# Nanobody substitutions against a pyridoxamine 5'-phosphate oxidase domain

The target is a pyridoxamine 5'-phosphate oxidase N-terminal domain-containing protein from an Acidimicrobiales bacterium.

Target sequence: MTLADERYVALTTFKKDGTPKPVPVWPVDAGDGRVGFITSSHTWKVKRMLNNANVQLQPSNARGQVKDGTEPVAGTAKVVNGATFEAMNKKVKKKYGYQLKIINFMHGIPGAKTGHANDRAVIITLDNG

Starting nanobody, numbered sequentially: QVQLVESGGGLVRTGGSLRLSCAASGSGSKIAMAKWYRQAPGLQREWIATIWHDGKTNYASSVEGRFTGSRENEETVYLYLNNLEPEDTAVYYCEVTTRRGFRSYWGQGTQVTVSS

Modelled complex:
Amino acid sequence: MTLADERYVALTTFKKDGTPKPVPVWPVDAGDGRVGFITSSHTWKVKRMLNNANVQLQPSNARGQVKDGTEPVAGTAKVVNGATFEAMNKKVKKKYGYQLKIINFMHGIPGAKTGHANDRAVIITLDNG
Amino acid sequence: QVQLVESGGGLVRTGGSLRLSCAASGSGSKIAMAKWYRQAPGLQREWIATIWHDGKTNYASSVEGRFTGSRENEETVYLYLNNLEPEDTAVYYCEVTTRRGFRSYWGQGTQVTVSS
């Protein structure tokens, strides 16, 4: 089972001082052994990845708590838009379609909106050590 | 186990320069991230620089423009200390996070003393 096959992975991005900031993401296959996910360009994880492309991925639950017996895998992130984003977004909708519909329905409540539509894909090239 | 050795400290005059080295050895000693800290007597340890395996660096504002980190190879990083001042007197520590296992290791520290 690859990281792209996981339902959730913890993505760790880093502050300038190396402080880890883990968040859960929905991984998909990005081709050539790479892992992808979709996010908003307005999030702190994107800002951190644009400053420092070094990241870690580890299998996790939906809250980003890593699974026992797994190891983190280092990677290099590339934040993209355009046709690559659209292709990735399609993969995410295929893999998580019903979860997205449920979440979007629940977040349709006025005043609960937290901001911005997903407008970026992140492609992670894994470092095998 | 991974062993870390910091070196390159010493006594210099104000305005002088030093190069600190942090070298990892042992099984699984390839560096993912190295951080430099310093601690003056009676003070809390202060983060000063981060060097990533791909050469990306970040600095605390207190040292930016004067200190430069670099990656020499997969097991060794340097910190160049330029335009040193007496306030830079401290024990300098390297913390390395390894690529395999992402474990952190600390060195014993190297003393930097800057005289007037």

All structures and outcomes here are computed predictions, with nothing measured in a laboratory.

## CDR2 and the target surface around N54

Q: If we introduce W52F and D54S into the starting nanobody, should we expect improvement?

A: No, expect a decline. Binder W52 packs against target F14, N52 and N54, and binder D54 hydrogen-bonds to target N54. The smaller replacements may span these gaps less well, but the variant cannot be placed reliably.

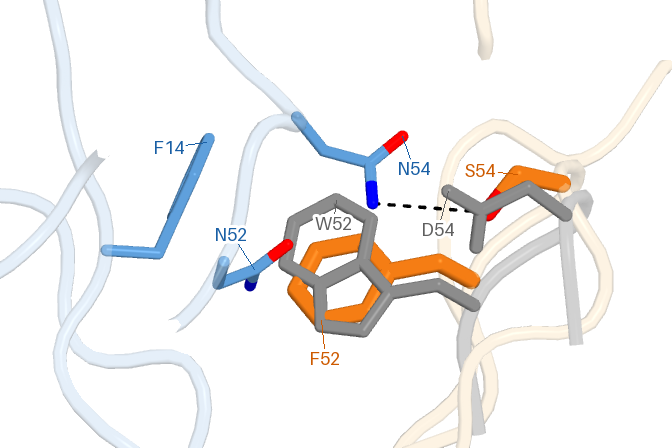
W52F and D54S near target F14, N52 and N54, with old side chains gray, new ones orange and target residues blue. In every panel, a dashed line is a polar contact in that particular model; the text goes by what most predictions agree on, which may be fewer bonds.

Q: Do H53N and F102N favour or disfavour binding?

A: They are predicted to disfavour it. Binder H53 hydrogen-bonds to target N54, while F102 in CDR3 rests on target Q56, P72 and A74. The new arrangement is uncertain, though small, polar asparagine plausibly suits that largely nonpolar patch poorly.

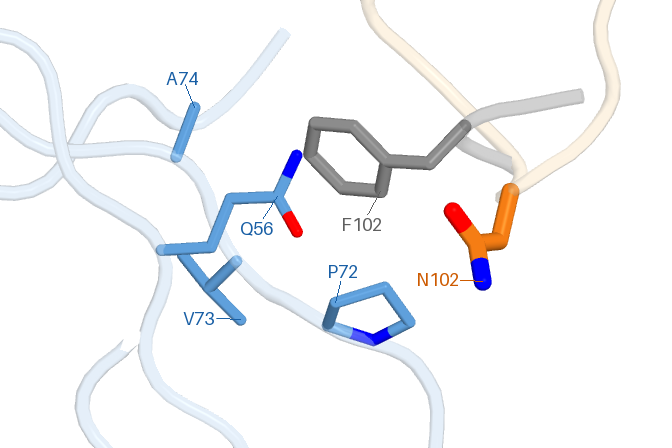
F102N, overlaid on the earlier pose, near target Q56, P72, V73 and A74.

Q: What should A34S and W52L do to binding strength?

A: Probably weaken it. Binder A34 has no consistent target contact, so suspicion falls on losing tryptophan's broad ring, although no dependable pose supports that inference. The starting design remains the running best.

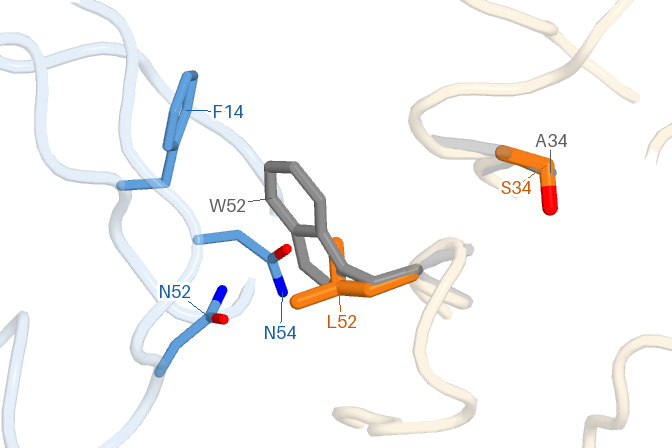
W52L and A34S, overlaid on the earlier pose, near target F14, N52 and N54.

## Position 58 and target K16

Q: With N58Y and G101A, should the binder improve?

A: Yes, a large improvement is expected, and this design becomes the running best. Binder N58 packs only on target K16. Tyrosine keeps that contact, reaches target N52 and hydrogen-bonds to the backbone of target N51. Its ring can lie along lysine's hydrocarbon stem while its hydroxyl finds a polar partner.

Meanwhile, binder W52 leaves target N52, binder K56 loses its bond to target N51, and binder F102 leaves target P72. Binder G101 grazes target E71, whereas A101 makes no lasting contact. Tyrosine is the likelier contributor, but the two substitutions are not separated.

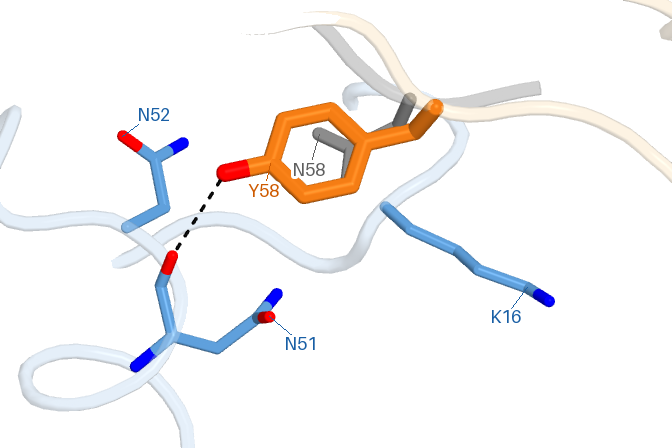
N58Y near target K16, N51 and N52.

Q: Are Y58W and F102T favourable for binding?

A: They are predicted to be unfavourable. Tryptophan packs on target K16, N51 and N52 but lacks tyrosine's hydrogen bond. Binder F102, which in the running best lies on target F14 and Q56, gives way to a threonine touching only target P72. Either loss could matter.

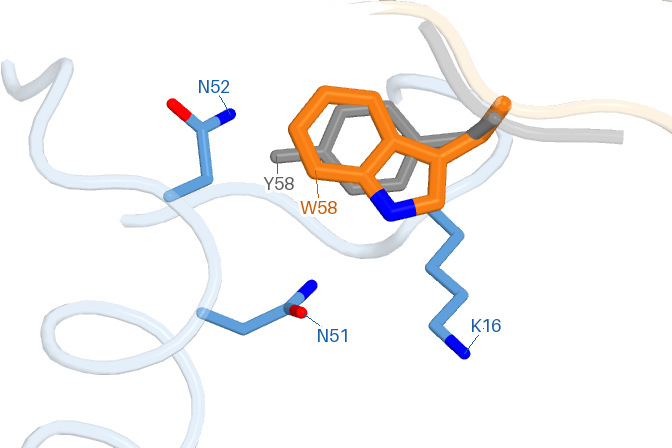
Y58W near target K16, N51 and N52.

Q: How would D54Y and Y58S affect binding strength?

A: Probably weaken it greatly. Serine seems too short to bridge target K16 and N51, and a bulky ring replaces the aspartate bonded to target N54. Where this variant sits is unresolved.

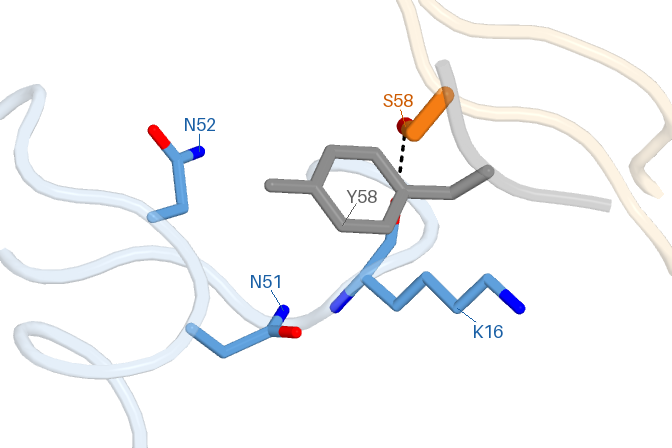
Y58S near target K16, N51 and N52.

Q: Should Y58D and Y59F improve the binder?

A: No, expect a steep decline. Aspartate still packs on target K16 but forms no salt bridge, despite their opposite charges, and misses target N51 and N52. Binder F59 only brushes target K16, where Y59 has no regular contact. Added packing by binder W52 and K56 on target N52, and binder R99 on target D127, apparently cannot compensate.

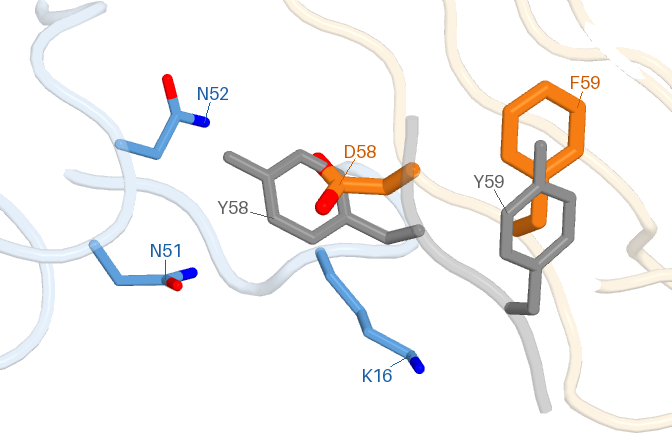
Y58D and Y59F near target K16, N51 and N52.

Q: Do D54G and Y58N help or hinder binding?

A: They are predicted to hinder it severely. Asparagine retains only target K16, and glycine gives up the hydrogen bond to target N54. Binder H53 now bonds to that residue through backbone instead, and binder W52 picks up target G18 and N52, seemingly too little to offset the losses.

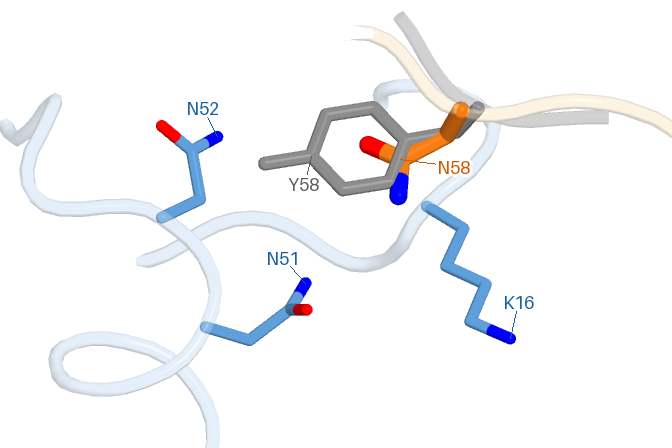
Y58N near target K16, N51 and N52.

## Contacts across the three loops

Q: What would you expect from W52L and R99N?

A: Probably much weaker binding. In the running best, binder W52 covers target F14 and N54, and binder R99 forms a salt bridge with target D127. Leucine offers less surface and asparagine no charge, though the modelled complex is too uncertain to show the consequences.

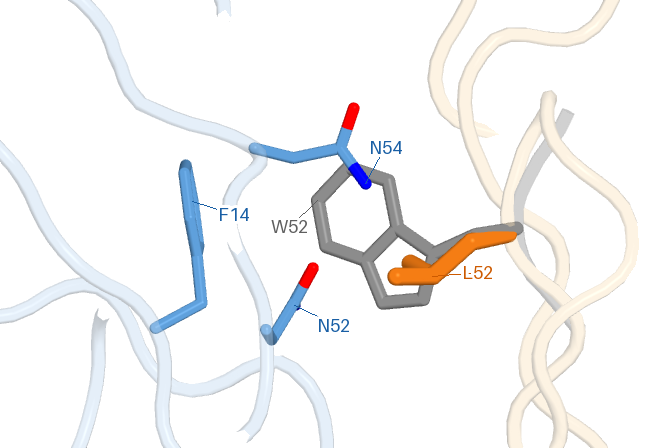
W52L, overlaid on the earlier pose, near target F14, N52 and N54.

Q: Would M33F and Y58N make a better binder?

A: No, a large decline is expected, with no trustworthy pose. Binder M33 in CDR1 lies against target G18, where a rigid ring may fit less easily than flexible methionine. Losing tyrosine's reach to target N51 and N52 could also explain it.

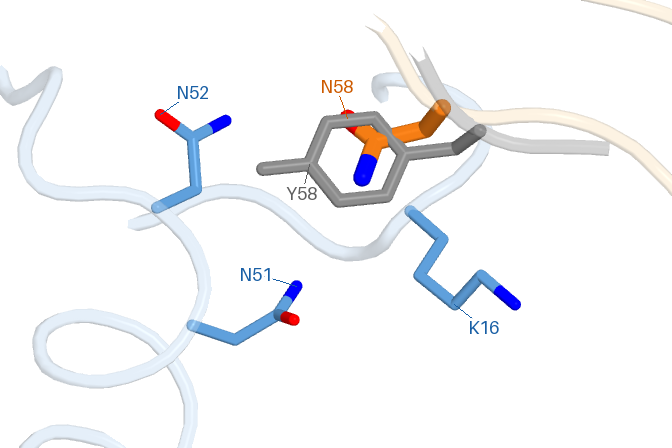
Y58N near target K16, N51 and N52.

Q: Does pairing M33V with F102I favour binding?

A: It is predicted to disfavour it strongly. Shorter, branched side chains replace the methionine on target G18 and the phenylalanine on target F14 and Q56. No clear placement emerges, so contacts cannot identify the cause.

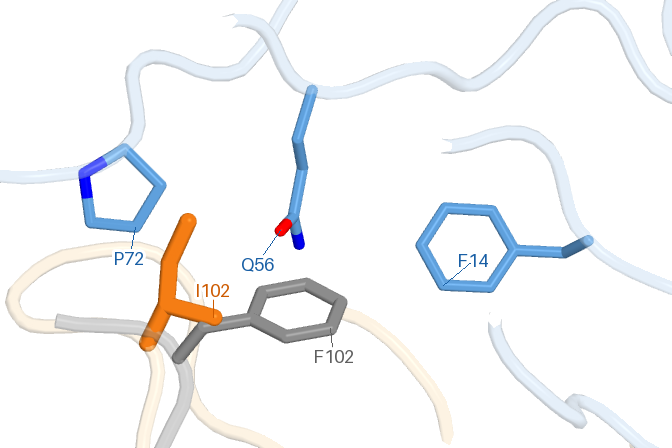
F102I near target F14, Q56 and P72.

Q: What are W52L and Y58N likely to do to affinity?

A: Probably lower it sharply. The variant's position is uncertain, but it lacks both CDR2 rings, one covering target F14 and N54, the other target K16 and N52. The running best still carries N58Y and G101A.

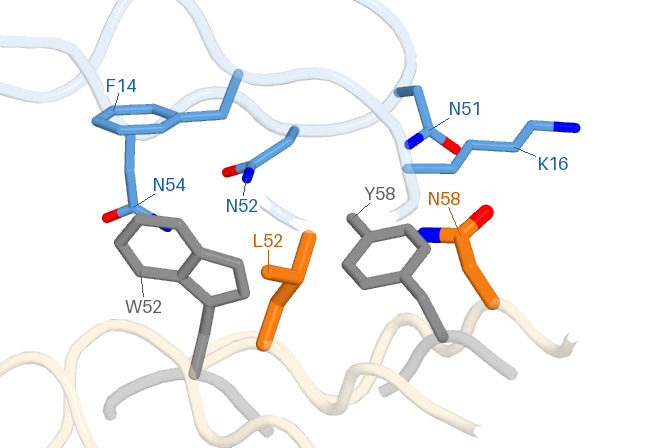
Y58N and W52L near target F14, K16, N51, N52 and N54.

## CDR2 and CDR3, from target F14 to A74

Q: If we introduce K56L and F102I, should the binder improve?

A: Yes, improvement is expected, and both join the running best. Binder K56 only skims target N51, whereas leucine packs against target N52. Isoleucine leaves target F14, keeps target Q56 and adds target P72, V73 and A74, a nonpolar stretch suited to a branched hydrocarbon. Binder Y58 loses target N52 and its bond to the target N51 backbone, though it still hydrogen-bonds to that residue.

Neither substitution earns sole credit. Since F102I also appears in the poor design with M33V, either valine is the problem there or isoleucine depends on L56.

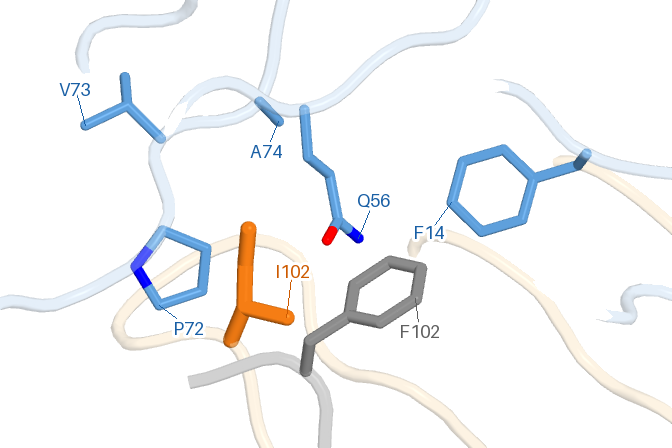
F102I near target F14, Q56, P72, V73 and A74.

Q: Do Y58W and I102L favour or disfavour binding?

A: They are predicted to disfavour it heavily. Tryptophan packs on target K16 and N51, again without the hydrogen bond. Leucine keeps target Q56 and P72 but misses V73 and A74. Since it matches isoleucine in size, the branching point may matter.

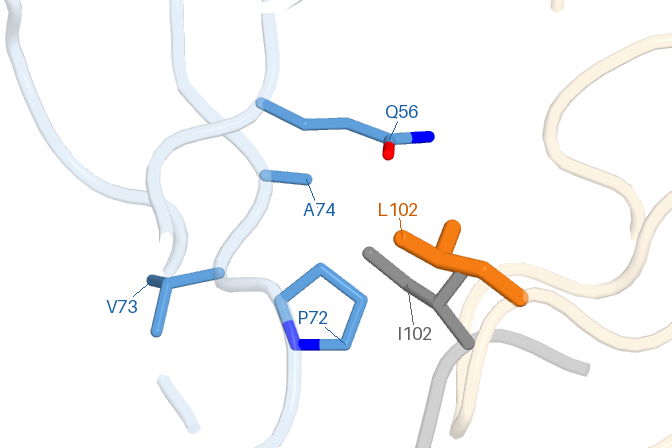
I102L near target Q56, P72, V73 and A74.

Q: How should W52H and R99K change binding strength?

A: Probably reduce it substantially, and no convincing pose results. Binder R99 by now only grazes target D127, and lysine preserves its charge. The likelier cause is histidine's smaller, more polar ring facing target F14 and N54.

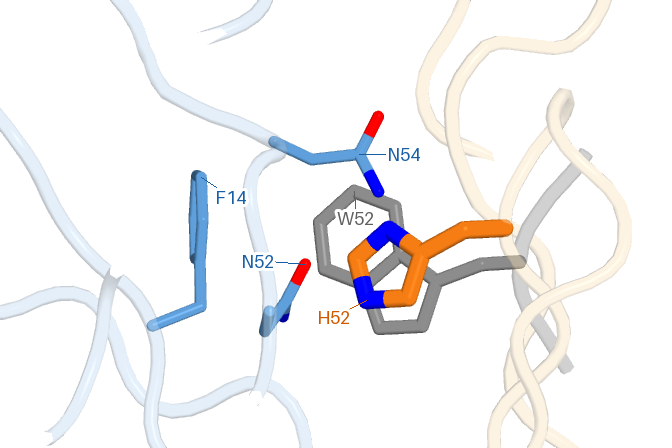
W52H near target F14, N52 and N54.

Q: Should we expect a gain from W52H and L56Q?

A: No, expect a large drop. Tryptophan's cover of target F14 and N54 shrinks, and polar glutamine replaces the leucine on target N52. The new contacts cannot be established, but every design replacing binder W52 fares worse, suggesting its size matters.

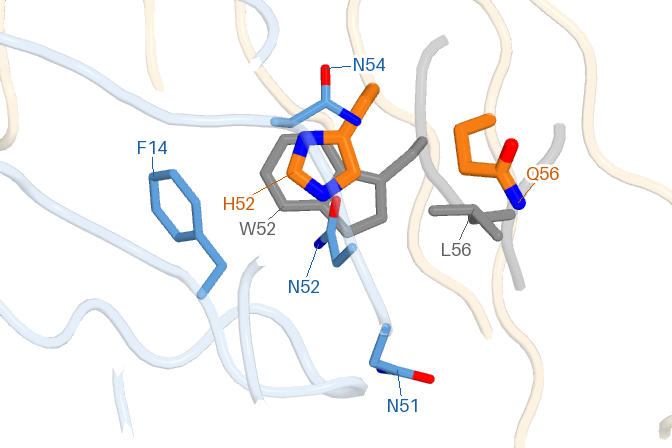
W52H and L56Q near target F14, N51, N52 and N54.

Q: Are R99S and I102R good or bad for binding?

A: They are predicted to be very unfavourable. Serine loses the faint contact with target D127. Arginine keeps only target P72 of isoleucine's partners, plausibly because a long, charged chain suits that patch poorly. Binder Y58 regains its bond to the target N51 backbone, without rescuing the design.

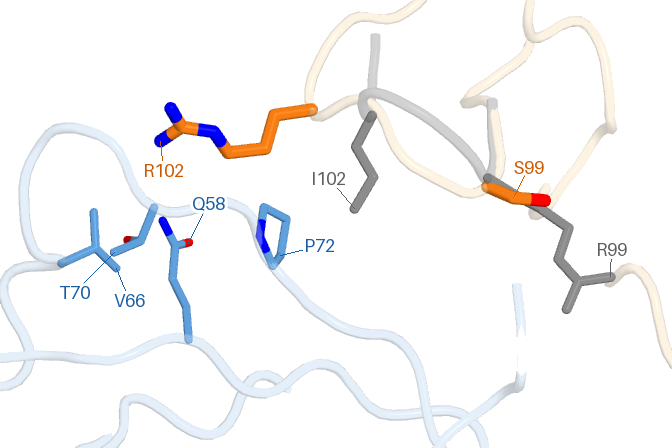
I102R and R99S, with the old binder overlaid on the new pose, near target Q58, V66, T70 and P72.

## What the target wants from a binder

The best design overall carries K56L, N58Y, G101A and F102I. It is predicted to be far better than the start, with moderate confidence in its interface.

Final nanobody: QVQLVESGGGLVRTGGSLRLSCAASGSGSKIAMAKWYRQAPGLQREWIATIWHDGLTYYASSVEGRFTGSRENEETVYLYLNNLEPEDTAVYYCEVTTRRAIRSYWGQGTQVTVSS

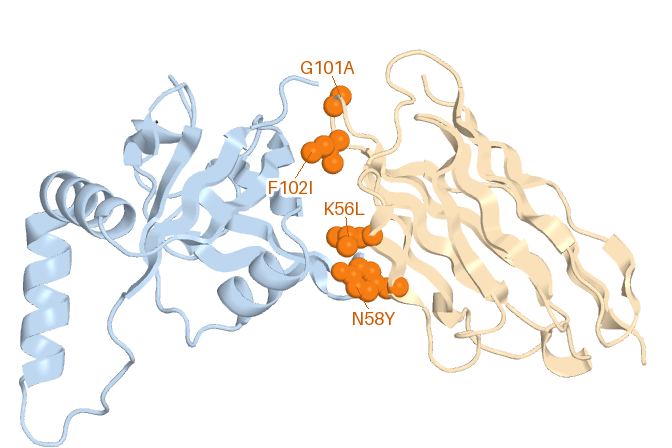
The final complex, with the target pale blue, the binder pale orange and side chains that differ from the start as orange spheres.

Substitutions always come in pairs here, so individual preferences are inferences. The predictions favour an aromatic CDR2, with binder W52 over target F14 and N54, and binder Y58 lying along target K16 while hydrogen-bonding to target N51. They also favour polar H53 and D54 on the binder, both bonded to target N54, and nonpolar L56 against target N52. In CDR3, branched I102 suits target Q56 and the P72–A74 stretch.

Binder W47 packs on target K16 and D17, binder T50 bonds to the target K16 backbone, and binder R103 forms a salt bridge with target E71. None of these three positions is varied.

On the binder, the predictions argue against shrinking W52, exchanging Y58 for a short side chain or tryptophan, and putting polar or charged residues at 102, where even leucine is doubtful. Designs replacing M33 or R99 also fare poorly, although neither is a firm contact in the final complex.